Scientist: Which surface of the target does this antibody Fv cover? The target is the molybdopterin synthase sulfur carrier subunit from Agaricomycetes.

Target sequence: MSMSQIEVTVLYFAAASTAVGLTEERVALQPSFHLNALGDHLISLHPNCGLDKVLQSSQWSVDAEMVEDVDQVVLKGGEEIAIICPVSGG

Starting design: VH: QVQLVQSGAEVKKPGASVKVSCKASGYTFIIDIIHWVRQAPGQGLEWMGYIWTTNGYTKYAQNFQDRVTMTRDTSISTAYMELSRLRSDDTAVYYCARTVVDKSGPPSMTYWGQGTTVTVSS VL: DIVMSQSPSSLSASVGDRVTITCKSSQSVYDDIFGKNRLAWYQQKPGKSPKLLIYWASNRLSGVPDRFSGSGSGTDFTLTISSLQPEDFATYYCQQTDSGVTFGQGTKLEIK

In silico complex, binder last:
């Protein structure tokens, strides 16, 4: 195991939580990991649960701030990342 | 408009527990954070922790980690803070405060409850 | 744990005065991801809940009078009231949210 990995906390809400069966997860990543690659990484950790469909319509927050452009975010470790599903009508 | 209404004042003896409620009204957001902050008489503000209302994830200040429990009941839009093994220096006003997690809102504690006075005396 | 130190602890001033309150953090509160300082200022009047004035070091919350301004970066921050009004006599707190949440000890502003 590389000693250069970083770790973040992923929070799952609503449909994302239902898909993966978790409310939170600590995720090890390579250094300087781009947020735009996190979705595919999480899908690889949780295959065949429908997470791929949930993430298509989800937004992201990092340390409780909404991310406008996932391509502009580089993770350095220790961040709290929330997967925010759209509110659906009841 | 948005309101956070807290439960009434409490008088407790050392060693007891207290549970303070914080009821939210005037909105239907499911993505927000409720913080708990206390203020001892004549003192400053002290952050105790927060809870994400959507999934119940909590983070506690280290000083309170072993004595505090934060929960919520989404069916009645209410957050709770329970502090156990009370001692006299826990006498304070306890506030709940809300951060709305959205694209254009301030990232800070924008809405505050009215405060709940907890007195711990023998 | 980031320690927030405010200066002064208290001051007396007259209506119309320019007032400056400082806040120093034990380490930088600059958030590289968002390019912003995670620093806020709150006002609290006796018997009342705190009220947000300034976020991201210099952004005034909607409805806050423009005589309130925030400045600074990294470890050194300032709240300025350009022309003090009677309703501004209160206690002011800075707050960081870069690593956990920490408030300064407060600055009590009293009428002279």
């Amino acid at each position: 195991m590389s000693m250069s990995q970083i770790e973040v906390t992923v929070l799952y809400f609503a449909a994302a939580s239902t898909a993966v069966g978790l409310t939170e997860e600590r995720v090890a990543l390579q250094p300087s990991f781009h947020l735009n690659a996190l979705g595919d990484h999480l899908i690889s950790l949780h295959p065949n649960c429908g997470l791929d469909k949930v993430l298509q319509s989800s937004q992201w927050s990092v340390d409780a701030e909404m991310v406008e452009d996932v391509d502009q975010v580089v993770l350095k470790g220790g961040e709290e990342i929330a997967i925010i599903c759209p509110v659906s009508g009841g | 408009q948005v309101q956070l209404v807290q439960s009434g004042a409490e008088v407790k003896k050392p060693g007891a527990s207290v549970k303070v409620s914080c009821k939210a009204s005037g909105y239907t957001f499911i993505i927000d954070i409720i913080h708990w902050v206390r203020q001892a008489p004549g003192q400053g503000l002290e952050w105790m922790g927060y809870i994400w209302t959507t999934n119940g994830y909590t983070k506690y200040a280290q000083n309170f980690q072993d004595r505090v429990t934060m929960t919520r009941d989404t069916s009645i839009s209410t957050a709770y803070m329970e502090l156990s093994r009370l001692r006299s220096d826990d006498t304070a006003v306890y506030y709940c405060a809300r951060t709305v997690v959205d694209k254009s809102g301030p990232p800070s504690m924008t809405y505050w409850g009215q405060g709940t006075t907890v007195t711990v005396s023998s | 744990d980031i320690v927030m130190s405010q200066s002064p602890s208290s001051l007396s001033a007259s209506v119309g005065d320019r007032v400056t309150i400082t806040c120093k953090s034990s380490q930088s509160v600059y958030d590289d991801i968002f390019g912003k300082n995670r620093l806020a200022w709150y006002q609290q009047k006796p018997g009342k809940s705190p009220k947000l004035l300034i976020y991201w070091a210099s952004n005034r919350l909607s409805g806050v009078p423009d005589r309130f301004s925030g400045s600074g970066s990294g470890t050194d921050f300032t709240l300025t009231i350009s022309s003090l009004q009677p309703e501004d006599f209160a206690t002011y707190y800075c707050q960081q949210t870069d690593s956990g949440v920490t408030f300064g000890q407060g600055t009590k502003l009293e009428i002279k």

Colleague: It covers a hydrophobic strand surface around target L11, F13 and I84, bordered by E80, and a neighboring acidic loop containing D63, E65 and M66. Every structure and every judgment about binding here comes from computation rather than experiment. Numbering runs sequentially along each chain, not by an antibody scheme.

Scientist: What happens with heavy-chain K103R and light-chain F34Y?

Colleague: That candidate is predicted to bind far worse than the start. In CDR-H3, arginine keeps lysine's contact with target M66 and adds E68. In CDR-L1, tyrosine hydrogen-bonds to the backbone of target V62 and E65 but loses phenylalanine's packing against V67. These contacts don't readily explain so large a drop.

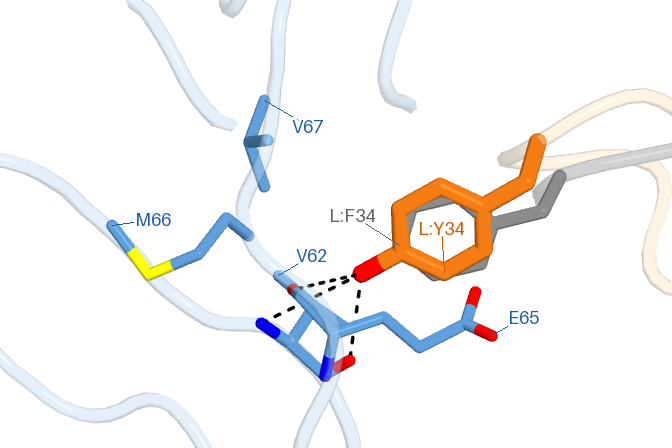
Light-chain F34Y beside target V62, E65 and V67, with the old side chain gray, the new one orange and target residues blue. Here and below, any dashes link polar atoms that lie close in one sampled model; the text goes by what most predictions agree on, which may be fewer bonds.

Scientist: How about heavy-chain I30A with light-chain R38P?

Colleague: It ranks far lower, and the model cannot place it reliably. Heavy-chain I30 has no consistent target contact, whereas light-chain R38 hydrogen-bonds to the backbone of target D63. Proline cannot donate that bond and may distort CDR-L1, though either change could contribute.

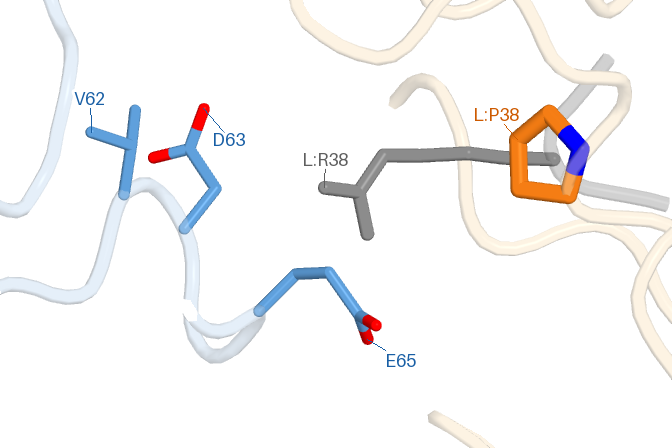
Light-chain R38P near target V62, D63 and E65.

Scientist: And heavy-chain N55I with light-chain F34H?

Colleague: The pair is predicted to strengthen binding, and both enter the working design. In CDR-H2, asparagine's hydrogen bonds to the backbone of target Y12 and T23 give way to isoleucine packing against L11, F13 and T23, which plausibly suits this hydrophobic patch. The histidine keeps phenylalanine's contacts while bonding to the backbone of target V62 and E65. Light-chain D31 also no longer sits near the like-charged target D63. Neither change can take sole credit.

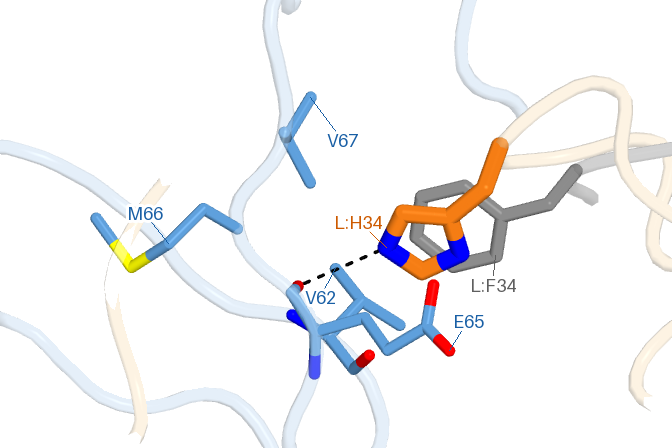
Light-chain F34H with target V62, E65, M66 and V67.

Scientist: What do heavy-chain I31N, W52L and Y57R do from there?

Colleague: They are predicted to weaken binding greatly, and no dependable complex emerges. In the working design, heavy-chain I31 rests on target F13 and I84, while heavy-chain W52 and Y57 both meet target L11 and E80. Removing both aromatics and making the isoleucine polar probably strips away much of the hydrophobic cover.

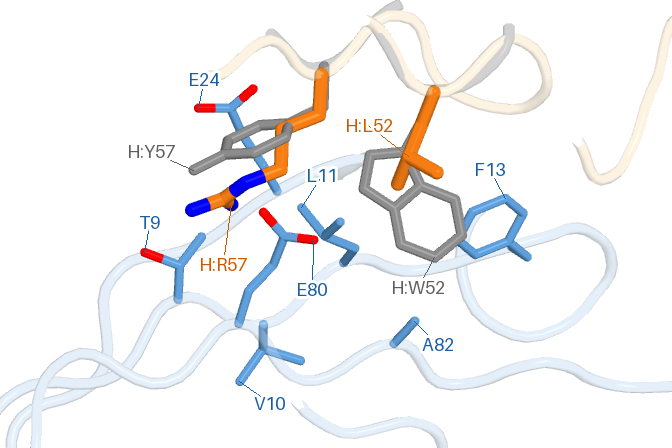
Heavy-chain W52L and Y57R, overlaid on the earlier pose, near target L11, F13, E24 and E80.

Scientist: What about heavy-chain W52N and I55R, plus light-chain I33W?

Colleague: This candidate ranks far lower, with its placement uncertain. It puts polar side chains where heavy-chain W52 and I55 cover target L11 and F13, and a bulky ring where light-chain I33 fits against target V62 and V73. Lost packing and crowding are both plausible causes.

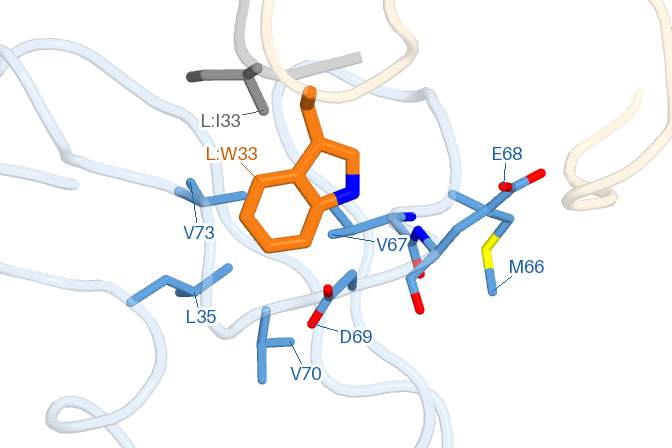
Light-chain I33W, overlaid on the earlier pose, near target V67, V70 and V73.

Scientist: Suppose the changes are heavy-chain D102S and K103R with light-chain H34Y.

Colleague: Predicted binding is much weaker. Heavy-chain 102 still only grazes target M66, and heavy-chain 103 still lies against it. The clearer difference is in the light chain: tyrosine bonds to the backbone of target E65 and M66 but gives up histidine's contacts with V62 and V67. The longer side chain may fit this loop less well.

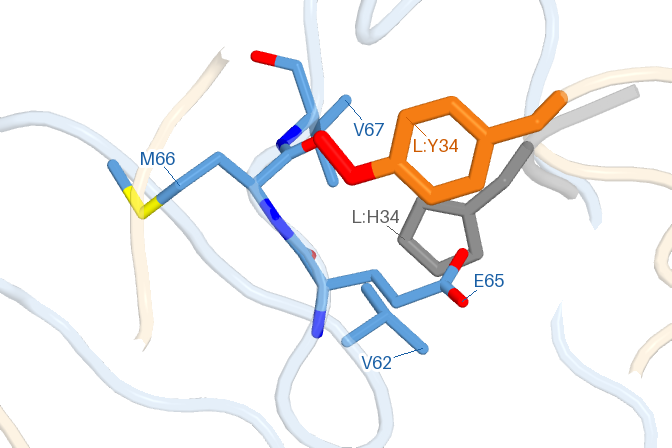
Light-chain H34Y beside target V62, E65, M66 and V67.

Scientist: How does heavy-chain K103I fare with light-chain H34F?

Colleague: It is predicted to bind worse. Isoleucine retains the contact with target M66. The restored phenylalanine packs along the loop but cannot make histidine's hydrogen bonds to the target backbone, which hints that they help. However, heavy-chain P107 also loses target E65, and light-chain I33 loses target V62.

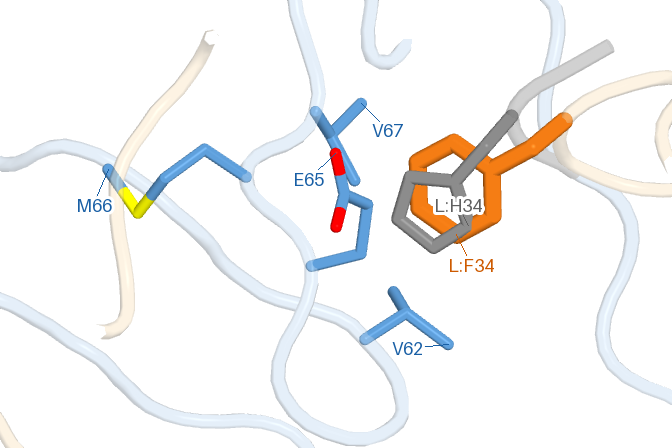
Light-chain H34F alongside target V62, E65, M66 and V67.

Scientist: And heavy-chain K103Y with light-chain H34K and R38K?

Colleague: The ranking is about the same, so the working design stays. Tyrosine reaches beyond target M66 to Q59 and E68. Light-chain K34 loses target V62 and V67, and bonds to the backbone of M66 instead of V62 and E65. Light-chain K38 preserves arginine's salt bridge to target E65 but drops the bond to D63. Gains and losses may cancel.

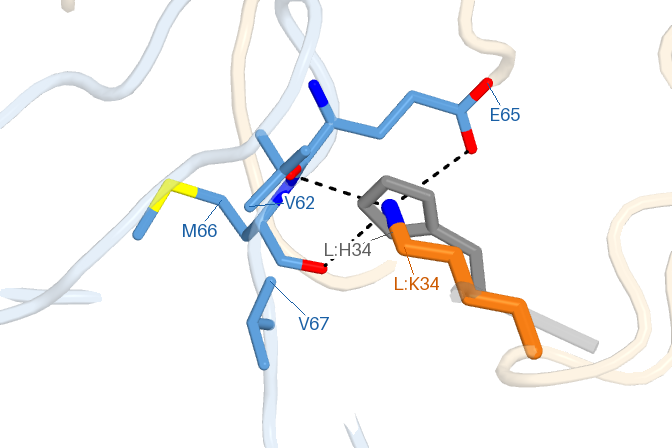
Light-chain H34K near target V62, E65, M66 and V67.

Scientist: What comes of heavy-chain Y57H and D102S?

Colleague: Predicted binding is essentially unchanged, and neither is kept. Histidine still touches target L11 and E24, trading tyrosine's packing against T9 and E80 for hydrogen bonds to E24 and E80. That seems an even exchange at the patch's acidic edge. Serine, like the aspartate, merely brushes target M66.

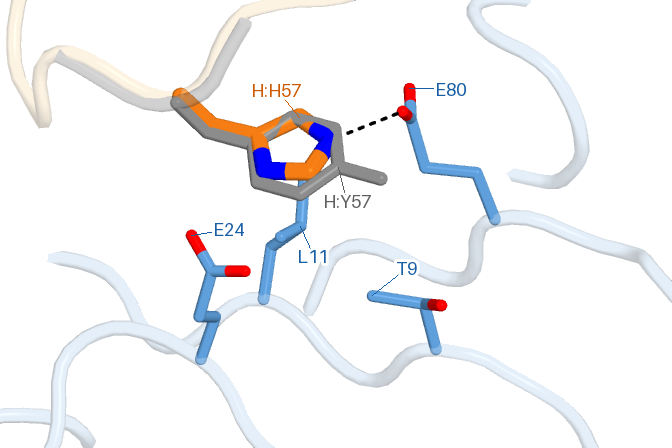
Heavy-chain Y57H among target T9, L11, E24 and E80.

Scientist: How about heavy-chain K103R with light-chain H34Y and D98Y?

Colleague: That ranks lower. Light-chain Y34 keeps the backbone hydrogen bonds but stops packing against target V62 and V67, and light-chain R38 loses its salt bridge to target E65. Light-chain 98 gains only a glancing contact with target K76, while heavy-chain 103 stays on target M66. Every candidate pairing heavy-chain R103 with light-chain Y34 ranks lower, but their effects cannot be separated.

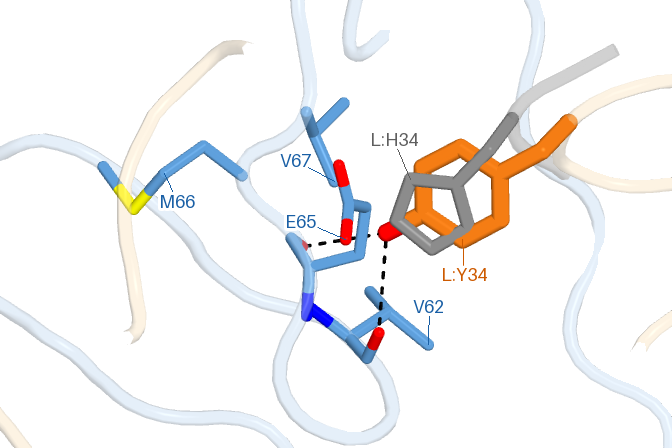
Light-chain H34Y with target V62, E65, M66 and V67.

Scientist: What about heavy-chain K103F and P107A with light-chain G35N?

Colleague: This candidate is predicted to bind better and becomes the working design. Where lysine meets only target M66, phenylalanine spreads across Q59, M66, V67 and E68, and aromatic rings generally pack well against methionine. Alanine keeps proline's contact with target E65, adds A64 and makes a backbone hydrogen bond to E65, perhaps using the amide hydrogen that proline lacks. Light-chain 35 has no persistent target contact before or after. The CDR-H3 changes are the likelier contributors, though none is isolated.

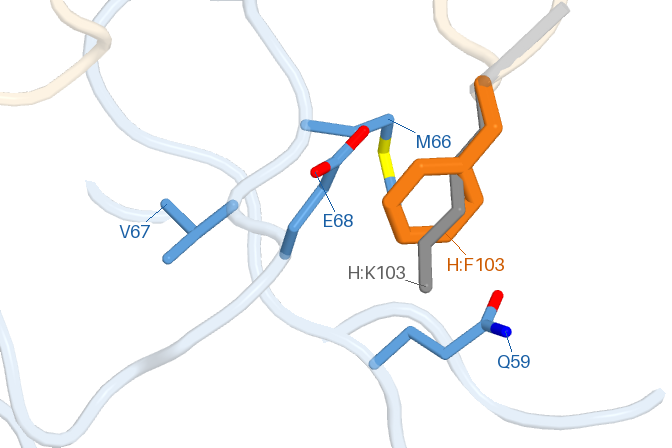
Heavy-chain K103F beside target Q59, M66, V67 and E68.

Scientist: On that background, what do heavy-chain Y57H and light-chain D98Y do?

Colleague: They leave the ranking about level and are not carried forward. Histidine again exchanges some packing for hydrogen bonds to target E24 and E80. The new CDR-L3 tyrosine only skims target K76, from a position that previously has no stable contact.

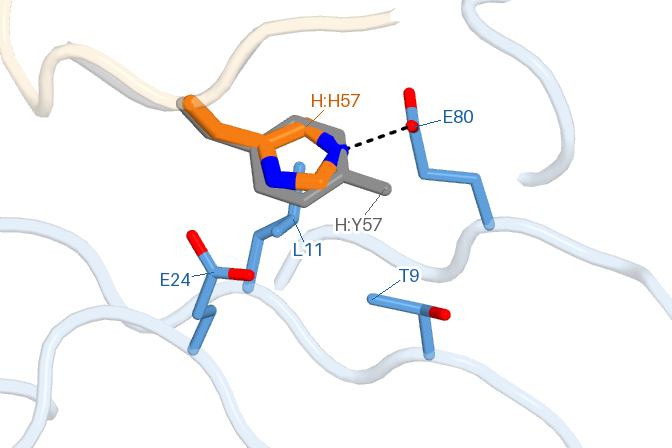
Heavy-chain Y57H near target T9, L11, E24 and E80.

Scientist: And heavy-chain W52K, F103W and A107R?

Colleague: Together they are predicted to weaken binding sharply, leaving no trustworthy placement to inspect. Heavy-chain W52 ordinarily spans target L11, F13, A64 and A82 while hydrogen-bonding to E80. Lysine might complement the glutamate but would poorly replace that broad nonpolar face. The larger CDR-H3 side chains could also crowd the target loop.

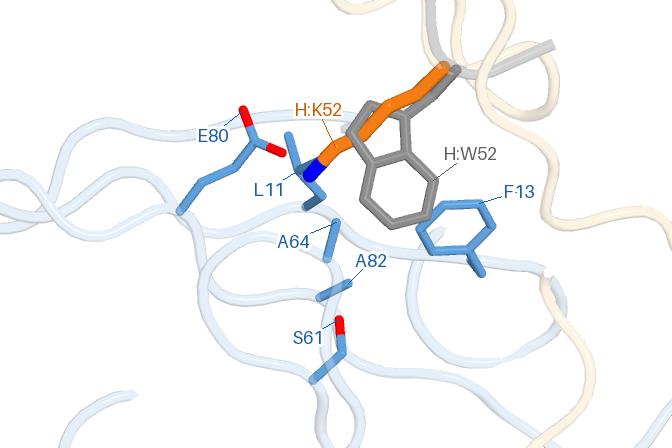
Heavy-chain W52K, overlaid on the earlier pose, among target L11, F13, A64, E80 and A82.

Scientist: Where do heavy-chain F29D, I31V and Y57H land?

Colleague: Roughly level with the working design, which stays. Aspartate loses only phenylalanine's faint contact with target V87. Valine covers target F13 and I84 as isoleucine does, and histidine again bonds to target E24 and E80. The main hydrophobic packing survives, which may explain the tolerance.

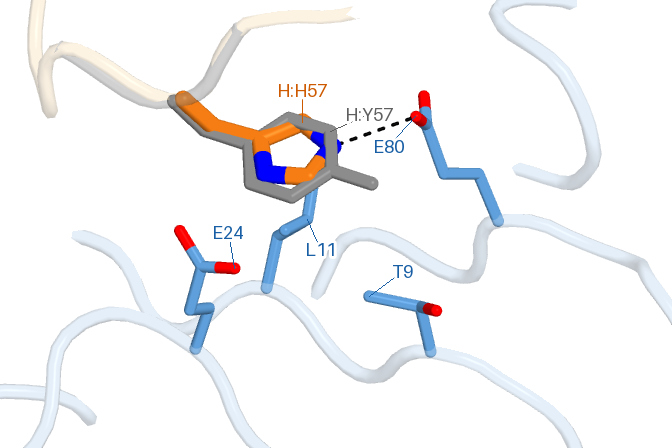
Heavy-chain Y57H alongside target T9, L11, E24 and E80.

Scientist: What happens with heavy-chain W52Y and light-chain H34N and R38H?

Colleague: The candidate ranks far lower. Tyrosine retains target L11, F13 and the hydrogen bond to E80, but lacks tryptophan's reach to A64 and A82. Light-chain N34 hardly meets the target loop, and light-chain H38 loses the bond to the backbone of target D63. The salt bridge from light-chain D32 to target K76 also disappears, so both chains appear to loosen.

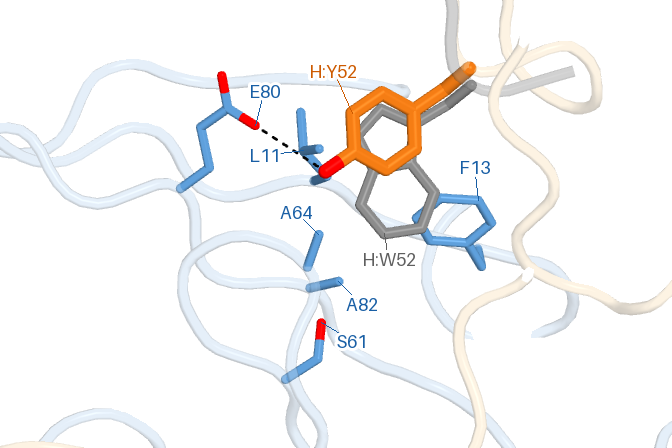
Heavy-chain W52Y with target L11, F13, A64, E80 and A82.

Scientist: How about heavy-chain W52H and Y57L with light-chain H34W?

Colleague: It is predicted to bind far worse, and its contacts cannot be assigned with confidence. Both heavy-chain side chains shrink over target L11 and E80, while a larger ring replaces the histidine against target V62 and E65. One site may be underfilled and the other overfilled.

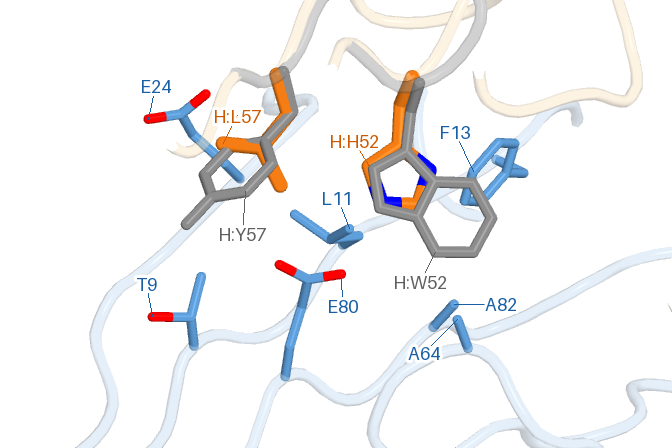
Heavy-chain W52H and Y57L, overlaid on the earlier pose, near target L11, F13, E24 and E80.

Scientist: Which design ranks highest overall?

Colleague: The one carrying heavy-chain N55I, K103F and P107A with light-chain F34H and G35N. It is predicted to bind far better than the start, with a confidently modelled interface.

Final design: VH: QVQLVQSGAEVKKPGASVKVSCKASGYTFIIDIIHWVRQAPGQGLEWMGYIWTTIGYTKYAQNFQDRVTMTRDTSISTAYMELSRLRSDDTAVYYCARTVVDFSGPASMTYWGQGTTVTVSS VL: DIVMSQSPSSLSASVGDRVTITCKSSQSVYDDIHNKNRLAWYQQKPGKSPKLLIYWASNRLSGVPDRFSGSGSGTDFTLTISSLQPEDFATYYCQQTDSGVTFGQGTKLEIK

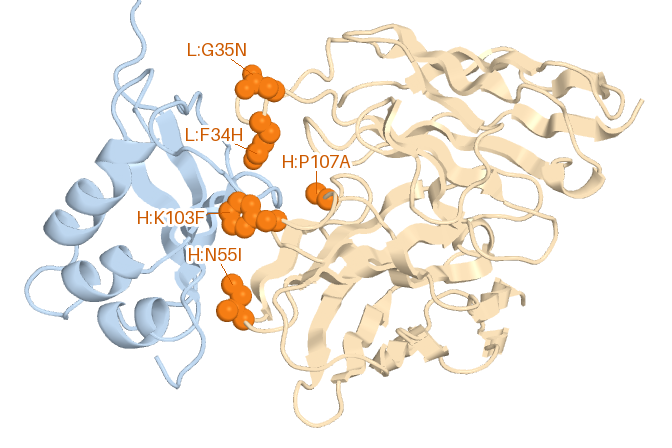
The whole final complex, with the target pale blue, the binder pale orange and side chains that differ from the start as orange spheres.

Scientist: So what does this target want from a binder?

Colleague: On the strands, the predictions favor hydrophobic cover over target L11 and F13: tryptophan at heavy-chain 52, also bonding to target E80, isoleucine at heavy-chain 55, and isoleucine or valine at heavy-chain 31. Tyrosine or histidine suits heavy-chain 57 at the acidic edge.

Along the loop, they favor phenylalanine at heavy-chain 103 over target M66 and alanine at heavy-chain 107 beside target E65. Light-chain H34 and R38 supply hydrogen bonds to the target backbone, although lysines at both are tolerated alongside heavy-chain Y103.

The predictions discourage replacing heavy-chain W52, putting proline at light-chain 38, and pairing heavy-chain R103 with light-chain Y34. Each of those cautions is inferred from changes made in combination.